Scientist: The target is acylphosphatase from Fulvimarina, and the binder is a nanobody, numbered sequentially along its chain.

Target: MAQERIRVLVHGRVQGVGFRAWTRQAAEMRRLTGWCRNRSSGAVEVLAAGASEDLRRFLADLEEGPSLAAVDRVERIDIGEDGGEDFAVLENFEIRPTA

Starting nanobody: QVQLQESGGGLVQAGDSLRLSCTTSGSSLSNYVMGWFRQAPGEEREFGASIDGDDDMAYADSVKGRFTISRDNAKNTVYLQMNSLKAEDTAVYYCAALGDGAGKGSYGDFYWGQGTQVTVSS

Co-folded model of the target and the binder:
């Protein structure tokens, strides 16, 4: 089964509003692995792997966000820019420290 | 089941400060994203400020720099310090709690207080 990977920055009022916890729950419901974290820029960074259809639905989830958030845009970025977490090692979806 | 009780509302003059409090019971406030919303007469309820279990904070542009949200976990209390109040800040202020995975609950539980009136006269 083909596995796709995405890395995005979510911009808007997305920190301090439960976005990371909501994102973890959304990813777990769609059987995605990866992580999310706050960035010092104010964005939430999300790195996810799974079936292509599940990732497309997940990207739509991120555009909506939880009720307290106000998502301005979801920006796709190159996966290799973070110094290389191996997706094959990740068996769950976790919240990582702010970077 | 979390229960929320606001206090500290009242009538003040433009330029004054006021501090609202919201006490949680039935659960630890660290399990929630805590927030303040406000609703002026004839308007929709609007976001003011929030704070999560990691102390990350968000503010609406209209209050940024004037309002400060904070929390005291030992007292199960969230505060909204409102400085440089303007007539446009007149509203009923609602405390809100929303589940946060960092606090071990599932996201999606959303609870409101009864509201406290803040009136700013010119």
């Amino acid at each position: 089964m083909a596995q796709e990977r995405i890395r995005v920055l979510v911009h808007g009022r997305v920190q301090g509003v439960g976005f990371r916890a909501w994102t973890r729950q959304a990813a777990e419901m769609r059987r995605l692995t990866g992580w999310c974290r706050n960035r010092s820029s104010g964005a939430v960074e999300v790195l996810a792997a799974g079936a292509s259809e599940d990732l497309r639905r997940f990207l739509a989830d991120l555009e909506e966000g939880p009720s307290l958030a106000a998502v301005d845009r979801v920006e796709r970025i190159d996966i290799g820019e973070d110094g290389g977490e191996d997706f094959a090692v990740l068996e769950n979806f976790e919240i990582r420290p702010t970077a | 089941q979390v229960q929320l009780q606001e206090s500290g509302g009242g009538l003040v003059q433009a330029g004054d400060s006021l501090r609202l409090s919201c006490t949680t019971s039935g659960s630890s406030l660290s399990n929630y994203v805590m927030g303040w919303f406000r609703q002026a007469p004839g308007e929709e309820r609007e976001f003011g400020a929030s704070i999560d279990g990691d102390d990350d904070m968000a503010y609406a542009d209209s209050v940024k720099g004037r309002f400060t949200i904070s929390r005291d976990n030992a007292k199960n209390t969230v505060y909204l310090q409102m400085n440089s109040l303007k007539a446009e800040d007149t509203a009923v202020y609602y405390c809100a709690a929303l589940g946060d995975g960092a606090g071990k609950g599932s996201y999606g539980d959303f609870y409101w207080g009864q509201g406290t009136q803040v009136t700013v006269s010119s």

Colleague: All structures and binding effects here are computed, not measured.

Scientist: In the first trial, is the predicted effect of the nanobody edits V33W, S50H and F110Y positive, negative or null?

Colleague: Negative, and the pose changes. In CDR2, H50 loses serine's hydrogen bond to the target's G16 backbone. In CDR1, W33 trades target L68 for G18 and A21. In CDR3, Y110 keeps L68 and adds contacts, including a hydrogen bond to the target's V17 backbone. Those gains don't rescue the trio, so the parent sequence stays.

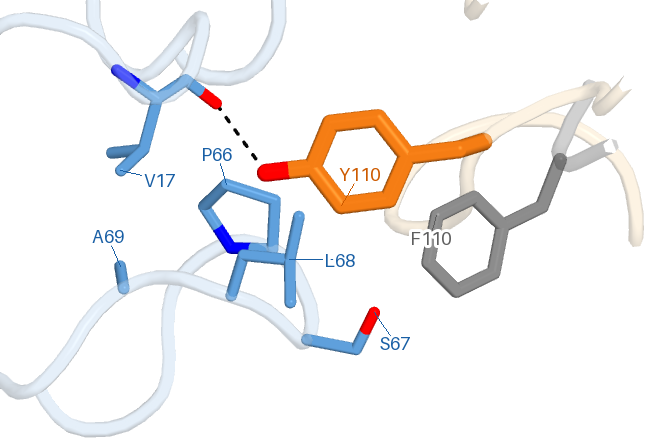
F110Y near target V17, P66, S67 and L68, with the old side chain gray, the new one orange and the target's residues blue. These views use one predicted model apiece and draw its polar contacts as dashes; the text goes by what most predictions agree on, which may be fewer bonds.

Scientist: Is predicted binding enhanced by S50T, L98W and Y107K?

Colleague: No, it's predicted to be greatly diminished. T50 keeps the bond to target G16, and W98 in CDR3 still rests on target L68, adding P66. The visible loss is nearby: Y107 lies against the target's W22 and P66, whereas lysine finds no lasting partner. Any of the three could be responsible.

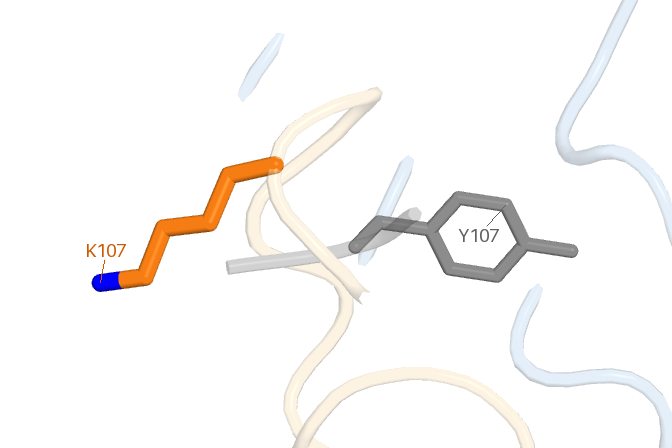
Y107K, with the old binder overlaid on the new pose and no target residue close enough to draw.

Scientist: Could D52L, M57L and A102F boost modelled binding?

Colleague: No, they likely reduce it sharply, and no reliable pose emerges. In the parent sequence, M57 only grazes the target and A102 has no steady contact, but D52 in CDR2 forms a salt bridge with target R20. Leucine can't pair with that positive charge, which is a plausible cause, though untested alone.

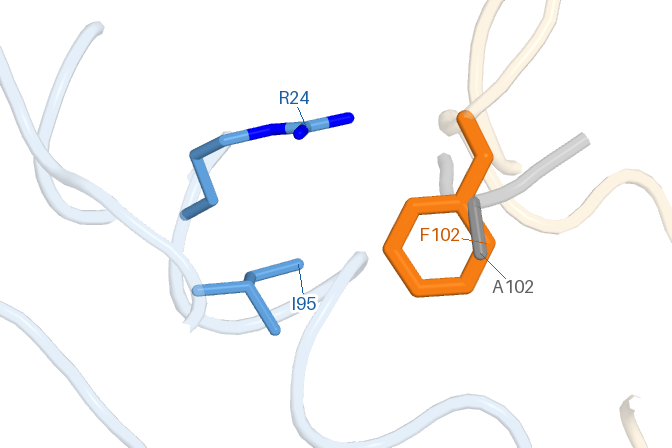
A102F with target R24 and I95.

Scientist: Should S50I go into affinity maturation?

Colleague: No, it's predicted to undermine binding badly, leaving no credible pose. Isoleucine lacks the hydroxyl for bonding to the target's G16 backbone, and it's bulkier. This single edit suggests that the spot suits a small, polar side chain.

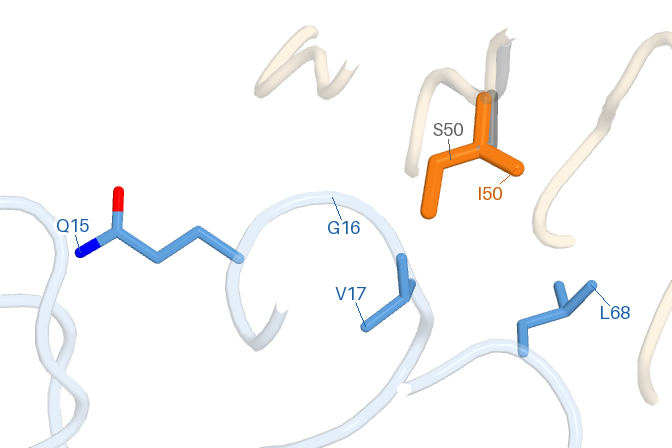
S50I overlaid on the earlier design's pose, with target Q15, G16, V17 and L68.

Scientist: Relative to the parent sequence, would Y107D be expected to raise or lower binding?

Colleague: Neither, most likely. Aspartate gives up target W22, keeps P66 and hydrogen-bonds to S67, so a polar contact may offset the lost ring. An aromatic residue seems dispensable here, but with no gain the tyrosine stays.

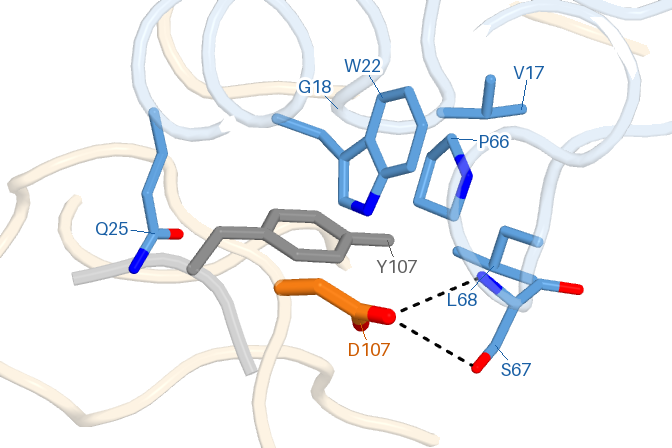
Y107D with target W22, P66, S67 and their neighbors.

Scientist: And is the effect of Y107W positive, negative or null?

Colleague: Null, by prediction. The larger ring keeps target W22, leaves P66, and picks up A21 and a hydrogen bond to Q25 on the helix. That looks like another even trade.

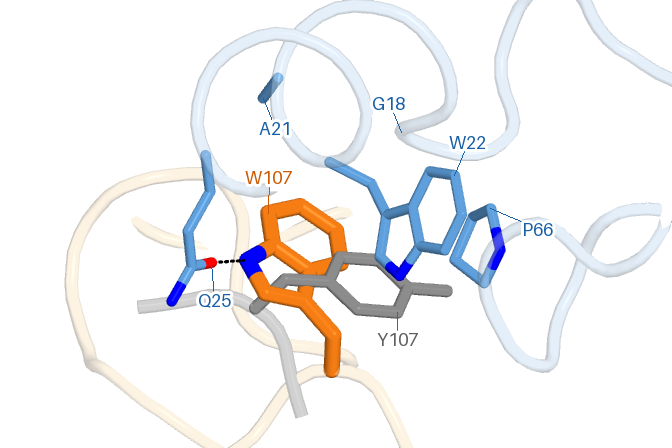
Y107W near target A21, W22, Q25 and P66, with the old binder overlaid on the new pose.

Scientist: Is V33I predicted to enhance binding?

Colleague: No, modelled binding is much diminished. Valine nestles against the target's hydrophobic V17 and L68, while isoleucine loses both and meets G18 instead. The nanobody's Y107 gains a hydrogen bond to the V17 backbone, which isn't enough. I infer a fit too snug for even one extra carbon.

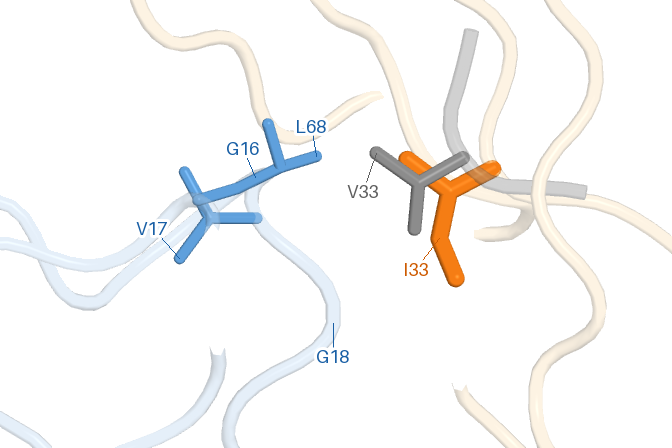
V33I with target G16, V17, G18 and L68.

Scientist: Could D56Q, M57P and S106D boost it?

Colleague: No, predicted binding stays level. D56 in CDR2 has a salt bridge to target R20 and a hydrogen bond to N38; neutral glutamine instead leans on Q15 and G16. P57 still only brushes the target, D106 has no steady partner, and the nanobody's Y107 leaves target P66. Perhaps the losses are tolerated because the nanobody's D52 and D54 remain to pair with R20.

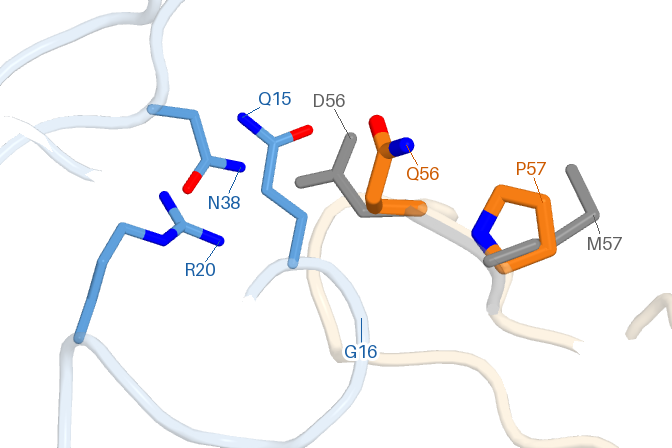
D56Q and M57P with target Q15, G16, R20 and N38.

Scientist: Should S50K, D52E and L98E go forward?

Colleague: No, they seem to undermine predicted binding severely, and the complex has no dependable pose. K50 puts a long, charged chain where serine meets the target's backbone. E52 keeps its charge but lengthens the reach toward target R20, and E98 replaces a hydrophobic partner of target L68 with an acid. Their shares can't be separated.

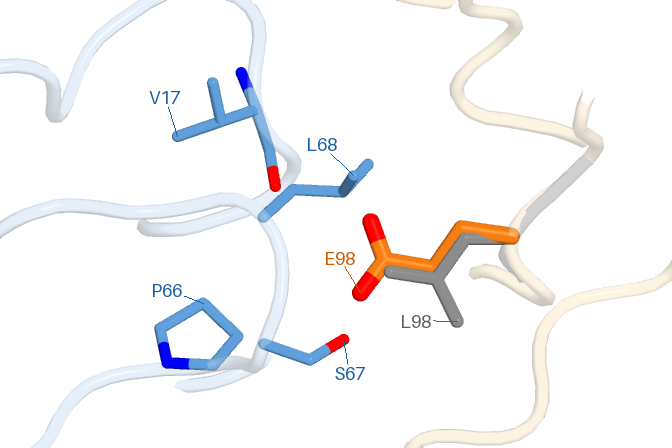
L98E overlaid on the earlier design's pose, with target V17, P66, S67 and L68.

Scientist: Would G101Y be expected to raise or lower binding?

Colleague: It would likely leave it unchanged. This CDR3 glycine has no steady contact. Tyrosine reaches target A21, and its backbone hydrogen-bonds to target R24. The contacts don't explain why that brings no gain.

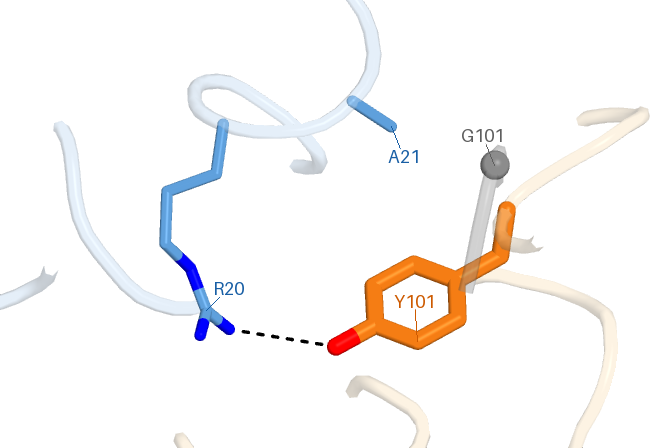
G101Y with target R20 and A21.

Scientist: What about the effect of D100H, next door?

Colleague: Null in the predictions. Aspartate sits against target A21, while histidine just skims Q25, and the nanobody's Y107 loses target W22. Neither lost contact appears essential.

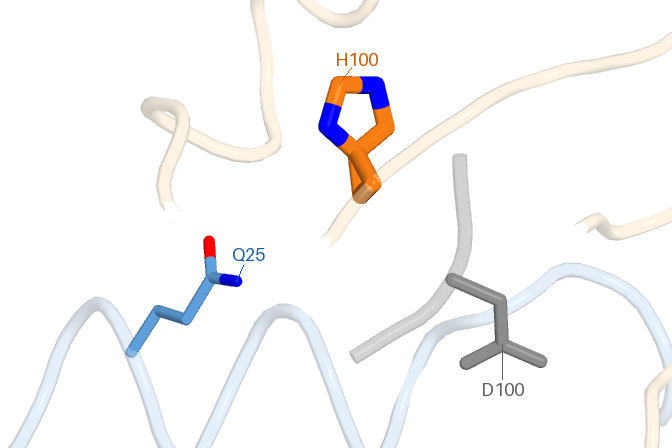
D100H near target Q25, with the old binder overlaid on the new pose.

Scientist: Is predicted binding enhanced by G101L?

Colleague: No, computed binding is essentially unaltered. Like tyrosine, leucine adds a contact with target A21 that glycine lacks. Covering that small side chain seems to be worth little, so glycine stays.

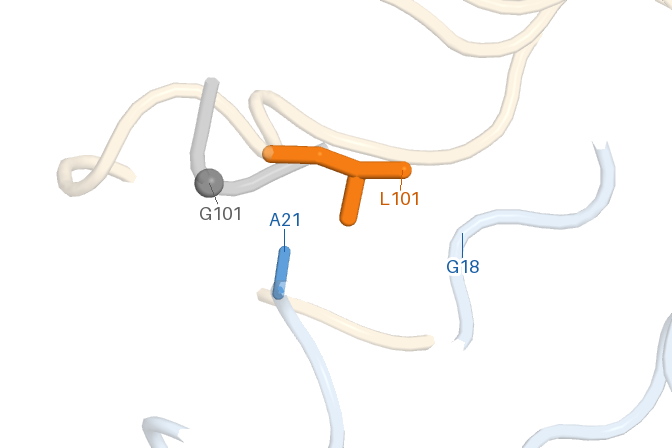
G101L with target G18 and A21.

Scientist: Could S50F, L98W and G101Y together boost computed binding?

Colleague: No, they likely reduce it drastically, with no trustworthy pose. G101Y is neutral alone, so suspicion falls on the other two. F50 can't make serine's bond to target G16, and W98 may crowd target L68.

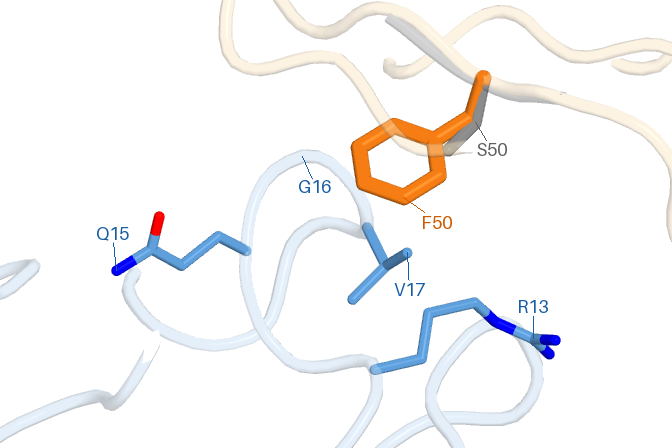
S50F overlaid on the earlier design's pose, with target R13, Q15, G16 and V17.

Scientist: Should M57E, A58V and F110W go into maturation?

Colleague: No, predicted binding suffers heavily, and again no pose is convincing. In the parent sequence, A58 in CDR2 lies against target R13, and F110 against target L68. Enlarging both may overfill those sites, while E57 adds charge near the target's Q15 and G16. No single edit can be blamed.

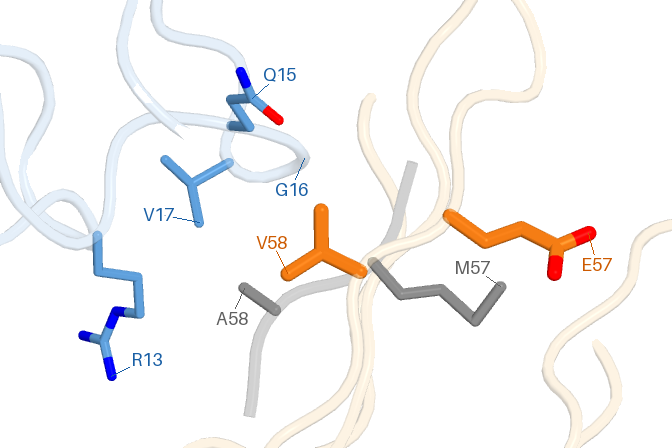
A58V and M57E with target R13, Q15, G16 and V17.

Scientist: Would M57T, S106I and G108E be predicted to raise or lower binding?

Colleague: Raise it, most likely, and this becomes the parent sequence. Two CDR3 positions without steady contacts now engage: I106 rests on the target's helix at Q25, and E108 hydrogen-bonds to target S67. T57 remains marginal, and the nanobody's Y107 lets go of target P66. The wider footprint probably helps, but credit belongs to the set.

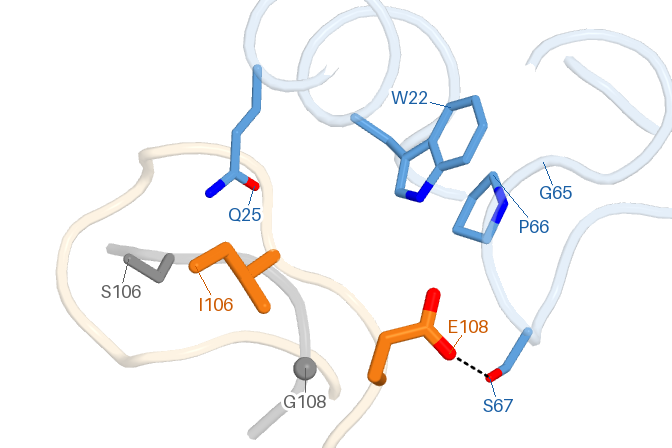
S106I and G108E near target W22, Q25, P66 and S67, with the old binder overlaid on the new pose.

Scientist: From there, is the effect of D54L, Y107F and E108P positive, negative or null?

Colleague: Strongly negative by prediction, with a shifted pose. L54 touches target R20 and I95 but can't form aspartate's salt bridge. F107 loses tyrosine's current contacts with target G18 and A21, and P108 gives up the hydrogen bond to target S67. The nanobody's L98 picks up S67, yet the polar losses plausibly outweigh that. The parent sequence stays.

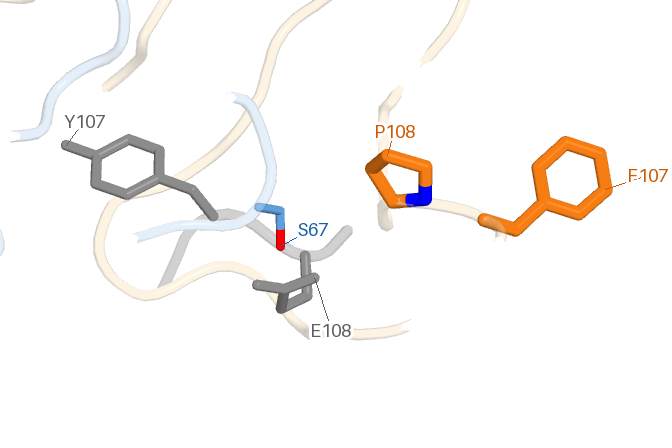
Y107F and E108P near target S67, with the old binder overlaid on the new pose.

Scientist: Is modelled binding enhanced by L98I?

Colleague: Yes, predicted binding is enhanced, and the edit is kept. Isoleucine meets target L68 just as leucine does. The gains are elsewhere: the nanobody's I106 adds target A26 and M29, and its E108 adds target P66. Branching closer to the backbone may seat CDR3 more favorably.

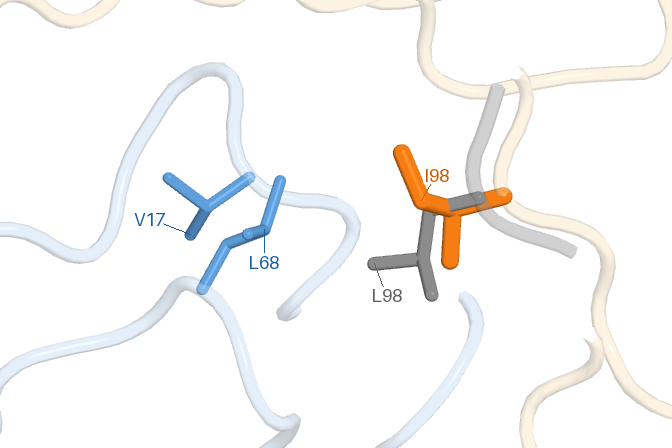
L98I with target V17 and L68.

Scientist: Which design is best overall?

Colleague: The one carrying M57T, L98I, S106I and G108E. It's predicted to bind far better than the start, with a confidently modelled interface.

Final nanobody: QVQLQESGGGLVQAGDSLRLSCTTSGSSLSNYVMGWFRQAPGEEREFGASIDGDDDTAYADSVKGRFTISRDNAKNTVYLQMNSLKAEDTAVYYCAAIGDGAGKGIYEDFYWGQGTQVTVSS

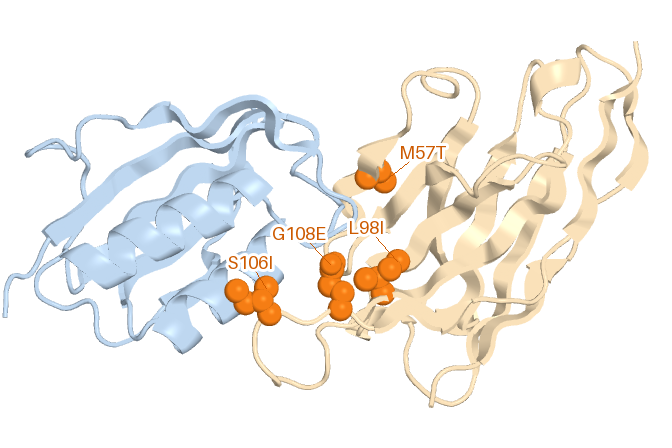
The whole final complex, with the target pale blue, the binder pale orange and side chains that differ from the start as orange spheres.

Scientist: So what does this target want from a binder?

Colleague: The predictions favor a close fit to its G16 and V17 loop, with small, polar S50 bonding to the backbone and compact V33 against V17. Target R20 suits the aspartates at binder positions 52, 54 and 56, although 56 appears negotiable. Target L68 takes hydrophobic cover from the binder's I98, F110 and framework F37 and F47, while F47 and A58 meet target R13. In CDR3, the favored combination puts hydrophobic I106 on the target's W22, A26 and M29, with E108 hydrogen-bonding to target S67.

Extra contacts from binder positions 101 and 107 bring no predicted gain by themselves. Avoid enlarging binder positions 33 and 50. Be wary too of removing the charge at 52 or 54 or putting tryptophan or an acid at 98, though these last warnings rest on combined edits.